# Changes to a minibinder against bacterial phosphoglycolate phosphatase

The target was a bacterial phosphoglycolate phosphatase, an enzyme that removes phosphate from 2-phosphoglycolate. The site, addressed by a 78-residue minibinder, comprised strand, helix and loop residues with a mixture of hydrophobic and charged side chains. All structures and changes in binding came from computation, not from experiment.

Target sequence: MDGEPQSSMYSAVLWDNDGVLVDTEKYYFLATRMILSEVQVELTEALFCELFLVQSKGAWHLAAEKGVSQEGLELLRSRRNELYLRMLCGEEIAVAGVEDTLQRLAGKFRMAIVTSSHRDHFDAIHRRTGFLKYFDLVLTREDYRHSKPDPEPYLRATELLKVDPQFALAIEDSKRGLTAAKRAGLACWAIPNRLSSIGDFAEADRVLTDVREVAALLLPGSHPPMRHEALAKE

Starting binder, the first lead: MEKVLGRMYLKSGDPVTLLQDEEGKYKIVVRPYVDLKKLSEEEIEKKADDAIKKAAKFLGVDPKEFKKIVEVEFVKKN

A model of the two together, with the target as the first chain:
Amino acid sequence: MDGEPQSSMYSAVLWDNDGVLVDTEKYYFLATRMILSEVQVELTEALFCELFLVQSKGAWHLAAEKGVSQEGLELLRSRRNELYLRMLCGEEIAVAGVEDTLQRLAGKFRMAIVTSSHRDHFDAIHRRTGFLKYFDLVLTREDYRHSKPDPEPYLRATELLKVDPQFALAIEDSKRGLTAAKRAGLACWAIPNRLSSIGDFAEADRVLTDVREVAALLLPGSHPPMRHEALAKE
Amino acid sequence: MEKVLGRMYLKSGDPVTLLQDEEGKYKIVVRPYVDLKKLSEEEIEKKADDAIKKAAKFLGVDPKEFKKIVEVEFVKKN
């Protein structure tokens, strides 16, 4: 009868990477905007959010409409990827509070990363974060066929962890990720950031403002960070 | 053909892949970031033990029993 506020509601926490663990979406947007400007395509933040963070459609069809050939599209894409990785070089991209949160959750939940990033980008990003040791499983783009908002990435992760989706919690920053998790039957807590906040998060089980709230809500006796400092970190 | 059951990481940050062949035999592939030639025998043993524990936890099996049936392979990082 007396339910303890604890991990018994969830046995697994499945984490999105970009925008949740690492602040990489800003650089992906900037790199994509710079490359598209070379072919007279203007990429606004609103358009980026819609095409990449809601629809998972990408923007290369816009370059094709300007007459760029298939070979030209592949070259632009390759150059965007190189520029993106250069922008990440030397930057502190770990989201504030993530490591403390992972450390507090370690050993209490099965934990996985479910990312849309390809393995080479993912490994390059995390070479310096030290976050990967906290996770039991990592799925990158190569580990599934259909991207978010398709539920497959989350269904695959729960299958490999041997956890019933109804006892798994996803942590997401984007509408497409939220949709994927809910379609897979998971609970999902959203932590939108400036770029992703344009999306609709009505189906989220919770909307948080700071990753530290995850540990505070999952563990007994914990309190969220001081509110003034959390609000100022935007 | 070997099926990937999971990808995980040691405390050191080294990637680990857990595999199972068609006969159900398990294999762990460890890809240390540090050149294998620079690792002492003790360091290699510790990484292997850590990989076995990580994979056993992932599978939900006793690590001492799992150690008896799993093959551990070290591969240099590309």

## Trial 1: K54→L

Binder K54, in helix 1, hydrogen-bonded to the backbone of target K133 and F135. With leucine there, predicted binding was weaker, and the binder could not be placed reliably. Leucine probably failed because its side chain cannot donate hydrogen bonds to backbone carbonyls.

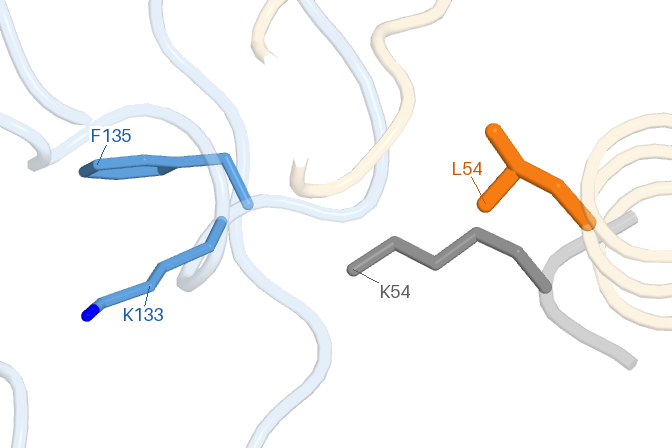
K54→L beside target K133 and F135, with the old side chain gray, the new one orange and target residues blue. These views use one predicted model apiece and draw its polar contacts as dashes; only those that persist from model to model count as bonds in the text.

## Trial 2: F58→W

Binder F58, also in helix 1, lay against target D136 and L137 and made a backbone hydrogen bond to R110. Tryptophan was predicted to destabilize the complex, leaving its arrangement uncertain. The larger ring may not fit the space that phenylalanine occupied.

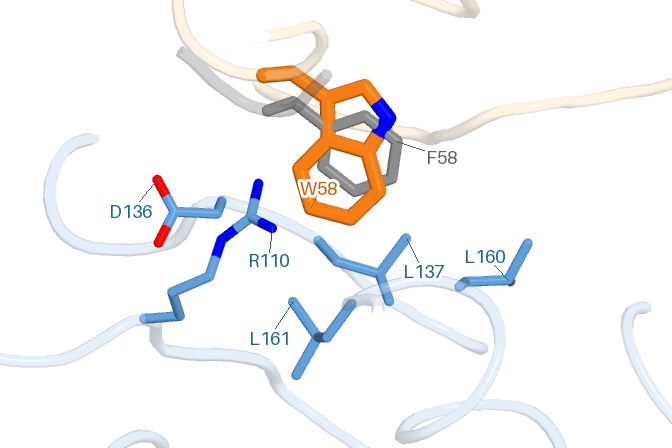
F58→W with target R110, D136, L137, L160 and L161.

## Trial 3: Y9→M

On strand 1, binder Y9 nestled against target F122, L132 and V138 and hydrogen-bonded to D123. Methionine brought a predicted loss, with no dependable binding mode. Although hydrophobic, it lacks both the flat ring and the hydroxyl that presumably suited this patch.

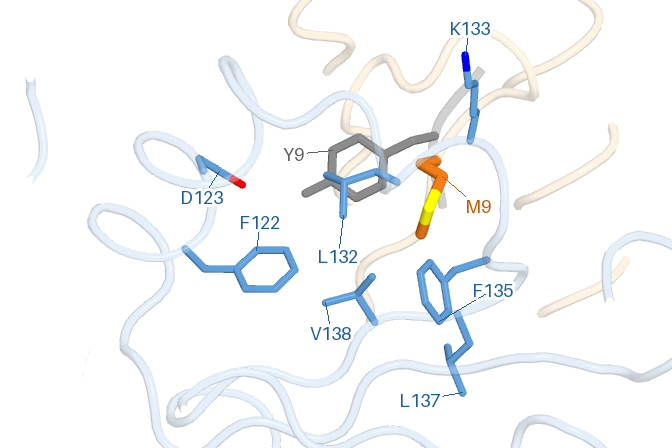
Y9→M with target residues including F122, D123, L132 and V138.

## Trial 4: R7→D/M8→V/K57→H

Binder R7, on strand 1, formed a salt bridge with target D143 and a backbone-to-backbone hydrogen bond with V138, and rested against R119 despite their shared charge. Binder M8 grazed target D136, while K57 in helix 1 grazed R110 and D136. Predicted binding weakened, and no clear pose emerged. Loss of the salt bridge may have contributed, but the changes were not separated.

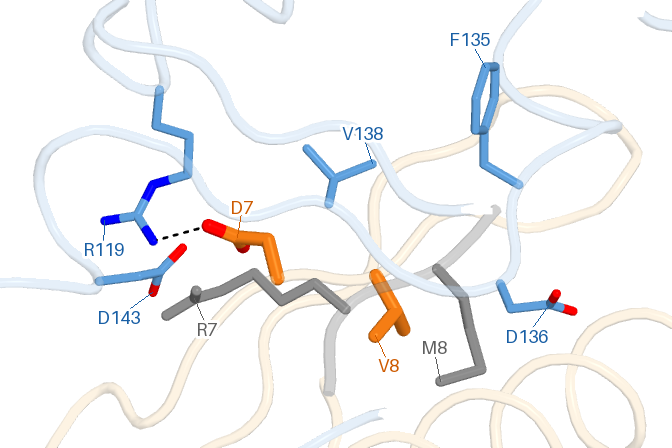
R7→D/M8→V with target R119, F135, D136, V138 and D143.

## Trial 5: R7→A

This change removed most of the binder side chain that reached target D143 and R119. The result was a predicted loss and an unresolved interface. Alanine can still make backbone hydrogen bonds, so the arginine side chain itself appeared to matter.

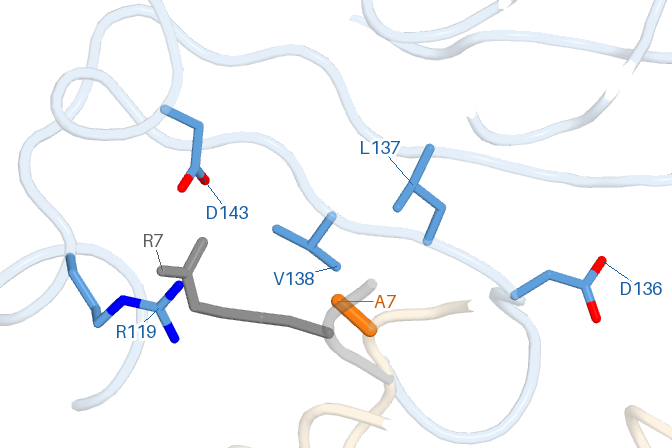
R7→A with target residues including R119, V138 and D143.

## Trial 6: R7→E

Glutamate reversed the charge of binder R7, which lay between target R119 and D143. It was predicted to destabilize the complex, and the pose became unreliable. Any attraction to R119 apparently did not make up for losing the pairing with D143.

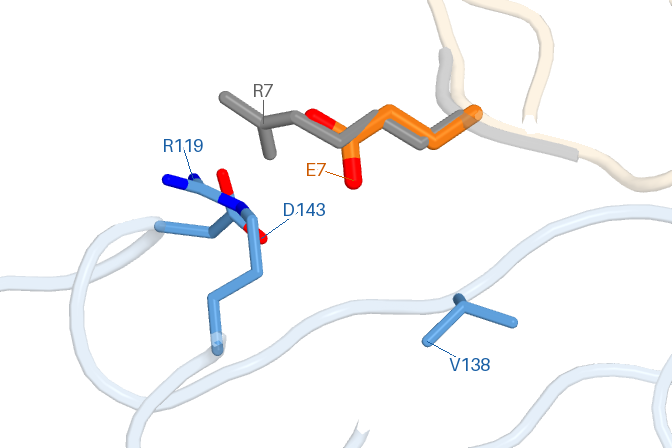
R7→E, laid onto the earlier design's pose, with target R119, V138 and D143.

## Trial 7: K53→E

Binder K53, in helix 1, had no persistent contact with the target. With glutamate, predicted binding was much stronger, and this variant became the current lead. E53 made no lasting contact either, so the contacts did not explain the gain. An effect on the helix or on overall charge was possible.

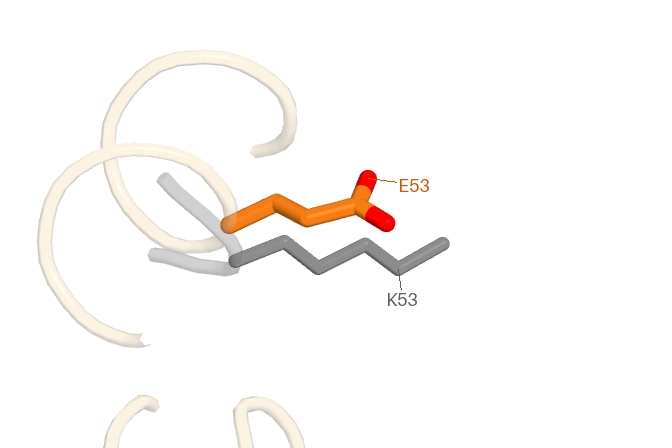
K53→E, with no target residue close enough to draw.

## Trial 8: F58→M

In the current lead, binder F58 leaned on target L137 and hydrogen-bonded through its backbone to R110. Methionine produced a large predicted loss, with no trustworthy pose. Together with the tryptophan result, this suggested a need for phenylalanine's shape beyond hydrophobicity alone.

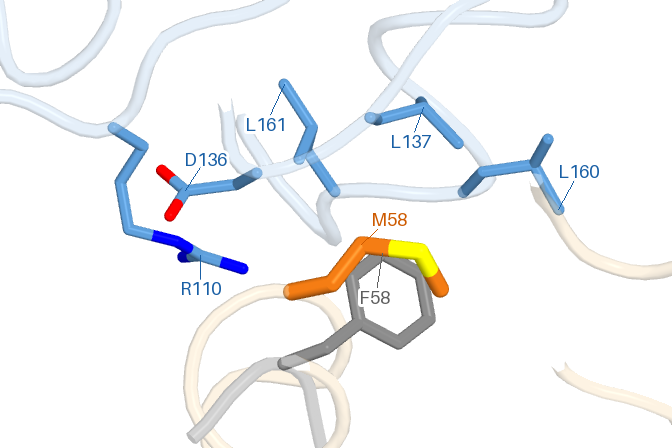
F58→M with target R110, D136, L137, L160 and L161.

## Trial 9: K54→A

Alanine replaced binder K54, then hydrogen-bonded to the backbone of target K133. Predicted binding was far weaker, and the binder's position was uncertain. Since leucine had also lost ground, the likely requirement was lysine's long reach and terminal amino group.

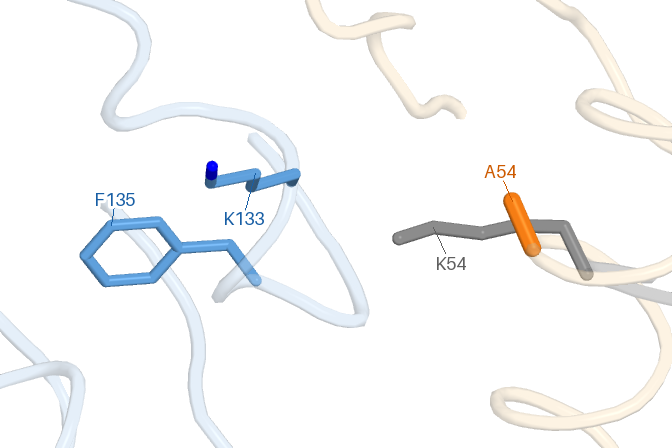
K54→A with target K133 and F135.

## Trial 10: R7→H/L10→Q/K54→G

Binder R7 paired with target D143, L10 on strand 1 brushed K133, and K54 bonded to the K133 backbone. The combination was predicted to destabilize the complex greatly, and it gave no convincing pose. Both long basic side chains were gone and glycine may have loosened the helix, but no single change could be blamed.

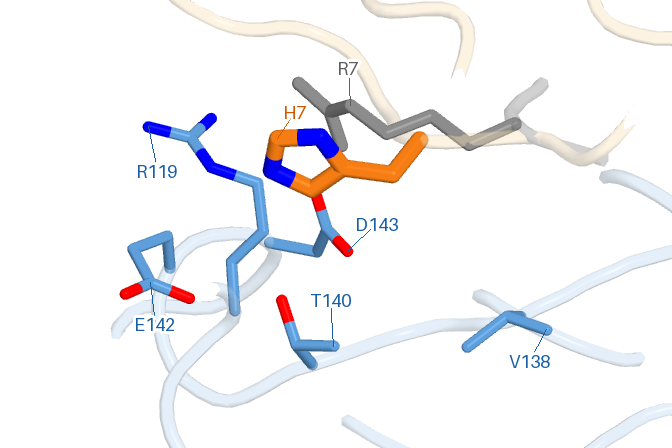
R7→H with target R119, V138, T140, E142 and D143.

## Trial 11: K57→W

In the current lead, binder K57 formed a salt bridge with target D136. Tryptophan led to a large predicted loss and an ill-defined complex. A bulky neutral ring cannot keep that charge pairing and may have crowded the site.

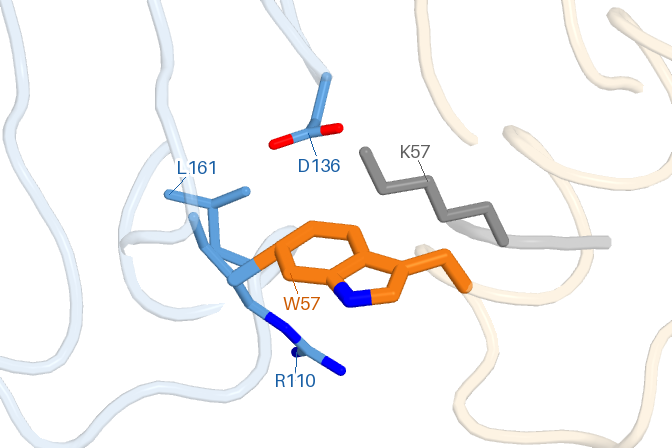
K57→W with target R110, D136 and L161.

## Trial 12: R7→V/L10→F/K54→Q

These changes altered the binder's salt bridge to target D143 (R7), its light touch on K133 (L10) and its hydrogen bond to the K133 backbone (K54). Predicted binding was much weaker, with no credible placement. Valine favors strands and glutamine can donate hydrogen bonds, but neither is charged. That fitted the earlier losses, although individual effects remained unknown.

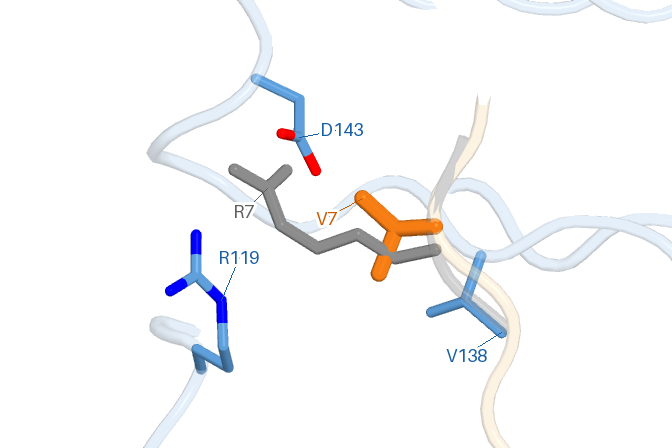
R7→V, laid onto the earlier design's pose, with target R119, V138 and D143.

## Trial 13: Y9→F/P15→I/K47→L

Binder Y9 contacted target F122, L132 and V138 and hydrogen-bonded to D123. Binder P15 in strand 2 and K47 in helix 1 had no regular target partners. A large predicted loss followed, and the pose was in doubt. The missing tyrosine hydroxyl was a plausible cause, but the other changes could have disturbed the fold.

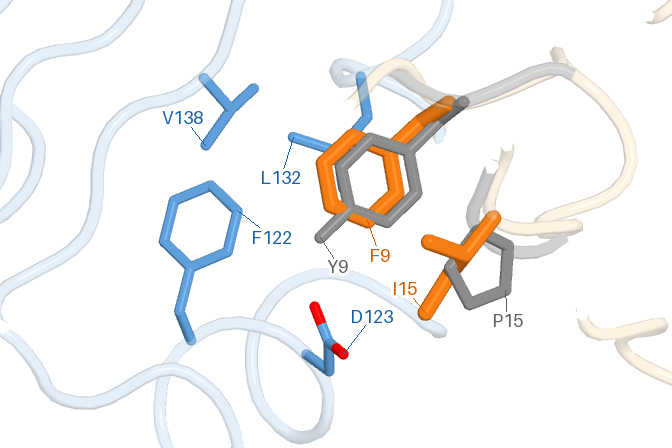
Y9→F/P15→I, laid onto the earlier design's pose, with target F122, D123, L132 and V138.

## Trial 14: D35→E/K37→E/K76→Q

None of these binder loop residues consistently touched the target. Together the changes gave a predicted gain and were carried forward with E53 as the current lead. The new residues also lacked stable contacts, leaving the gain unexplained. As in trial 7, the binder became more negative, though charge was not isolated as the cause.

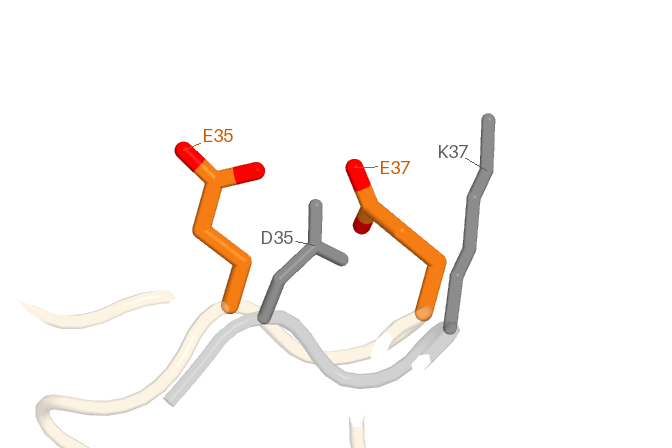
D35→E/K37→E, with no target residue close enough to draw.

## Trial 15: Y9→A/K11→A/Y33→V

Binder Y9 covered target F122, L132 and V138 and bonded to D123. In the binder's loops, K11 skimmed target K133 and Y33 lay against R127. Predicted binding was far weaker, and no reliable interface remained. Removing both rings probably cost considerable packing, though each change's share was unknown.

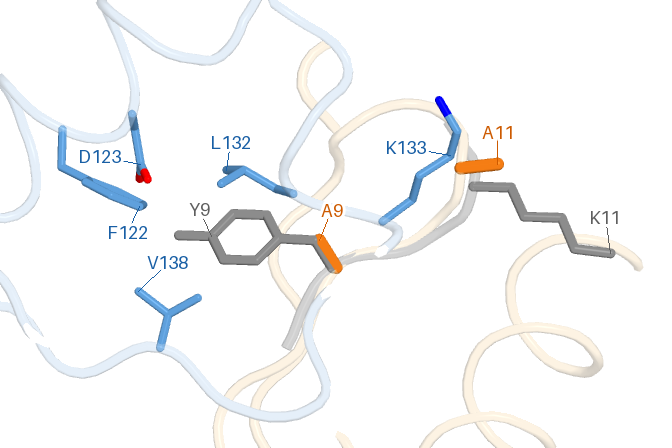
Y9→A/K11→A, laid onto the earlier design's pose, with target F122, D123, L132, K133 and V138.

## Trial 16: Y33→F

Phenylalanine kept the ring of binder Y33, which rested on target R127, and removed its hydroxyl. This was predicted to destabilize the complex severely, leaving the pose undetermined. The hydroxyl therefore seemed important, but Y33 had shown no hydrogen bond to the target that would explain why.

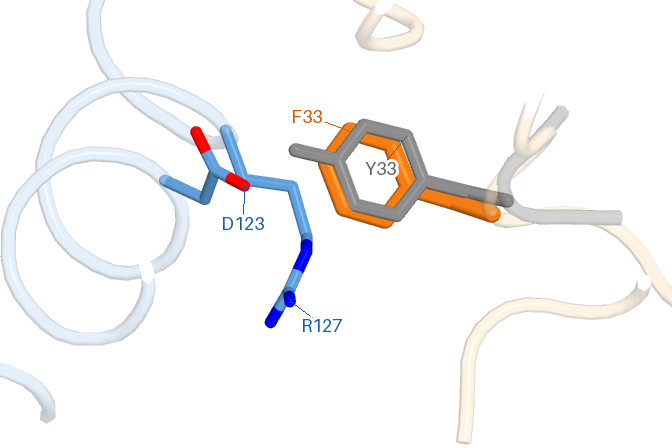
Y33→F with target D123 and R127.

## Trial 17: L10→E

Binder L10 made only glancing contact with target K133. Glutamate caused a large predicted loss, with no well-supported pose, despite the chance to pair with that lysine. So slight a contact did not account for the result. Leucine may instead have supported the binder's own fold.

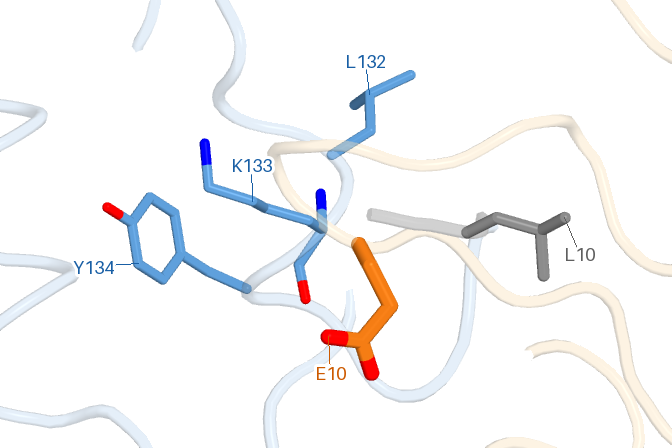
L10→E with target L132, K133 and Y134.

## Trial 18: V16→I

Binder V16, in strand 2, made no sustained contact with the target. Isoleucine strengthened predicted binding and was retained. I16 had no steady target partner either, but binder K11 now packed against target K133. The extra methyl group may have adjusted internal packing and shifted that loop.

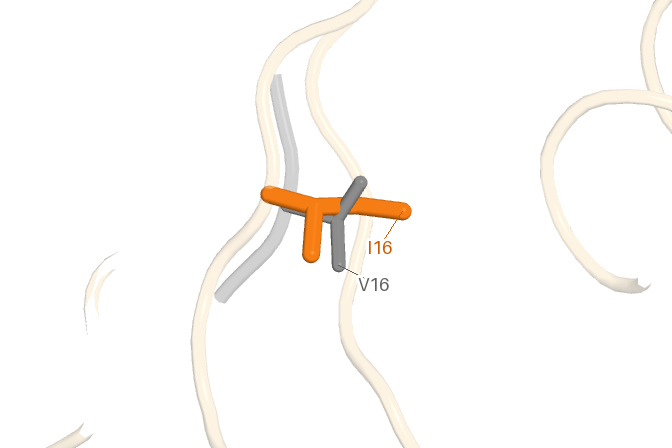
V16→I, with no target residue close enough to draw.

## The final design

The best design came from trial 18 and carried V16→I/D35→E/K37→E/K53→E/K76→Q. Its predicted binding was much stronger than that of the starting binder, and its interface was modelled with confidence.

Final sequence: MEKVLGRMYLKSGDPITLLQDEEGKYKIVVRPYVELEKLSEEEIEKKADDAIEKAAKFLGVDPKEFKKIVEVEFVQKN

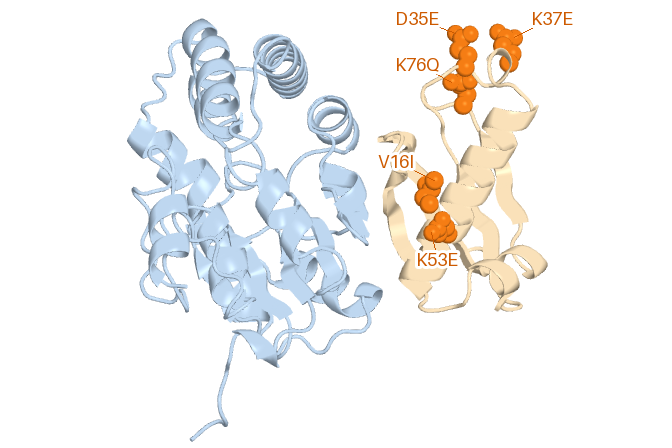
The final complex, with the target pale blue, the binder pale orange and side chains that differ from the start shown as orange spheres.

## What the target wants from a binder

The predictions favored a binder strand hydrogen-bonded to the backbone of target V138, carrying arginine at position 7 to reach D143 and tyrosine at position 9 to cover F122, L132 and V138 and bond to D123. On the binder helix, they favored lysine at 54 for the backbone of target K133 and F135, and phenylalanine at 58 against D136 and L137. Tyrosine was preferred at binder position 33, against target R127. Binder K11 on target K133 and a salt bridge from binder K77 to target D123 completed the interface, though neither lysine was tested alone.

The predictions argued against removing the positive charge at binder positions 7 and 54, replacing the aromatic residues even with close relatives, and placing tryptophan at 57 or glutamate at 10. Every predicted gain came from positions without steady target contact, through a slightly larger hydrophobic residue at 16 or changes that made the binder more negative.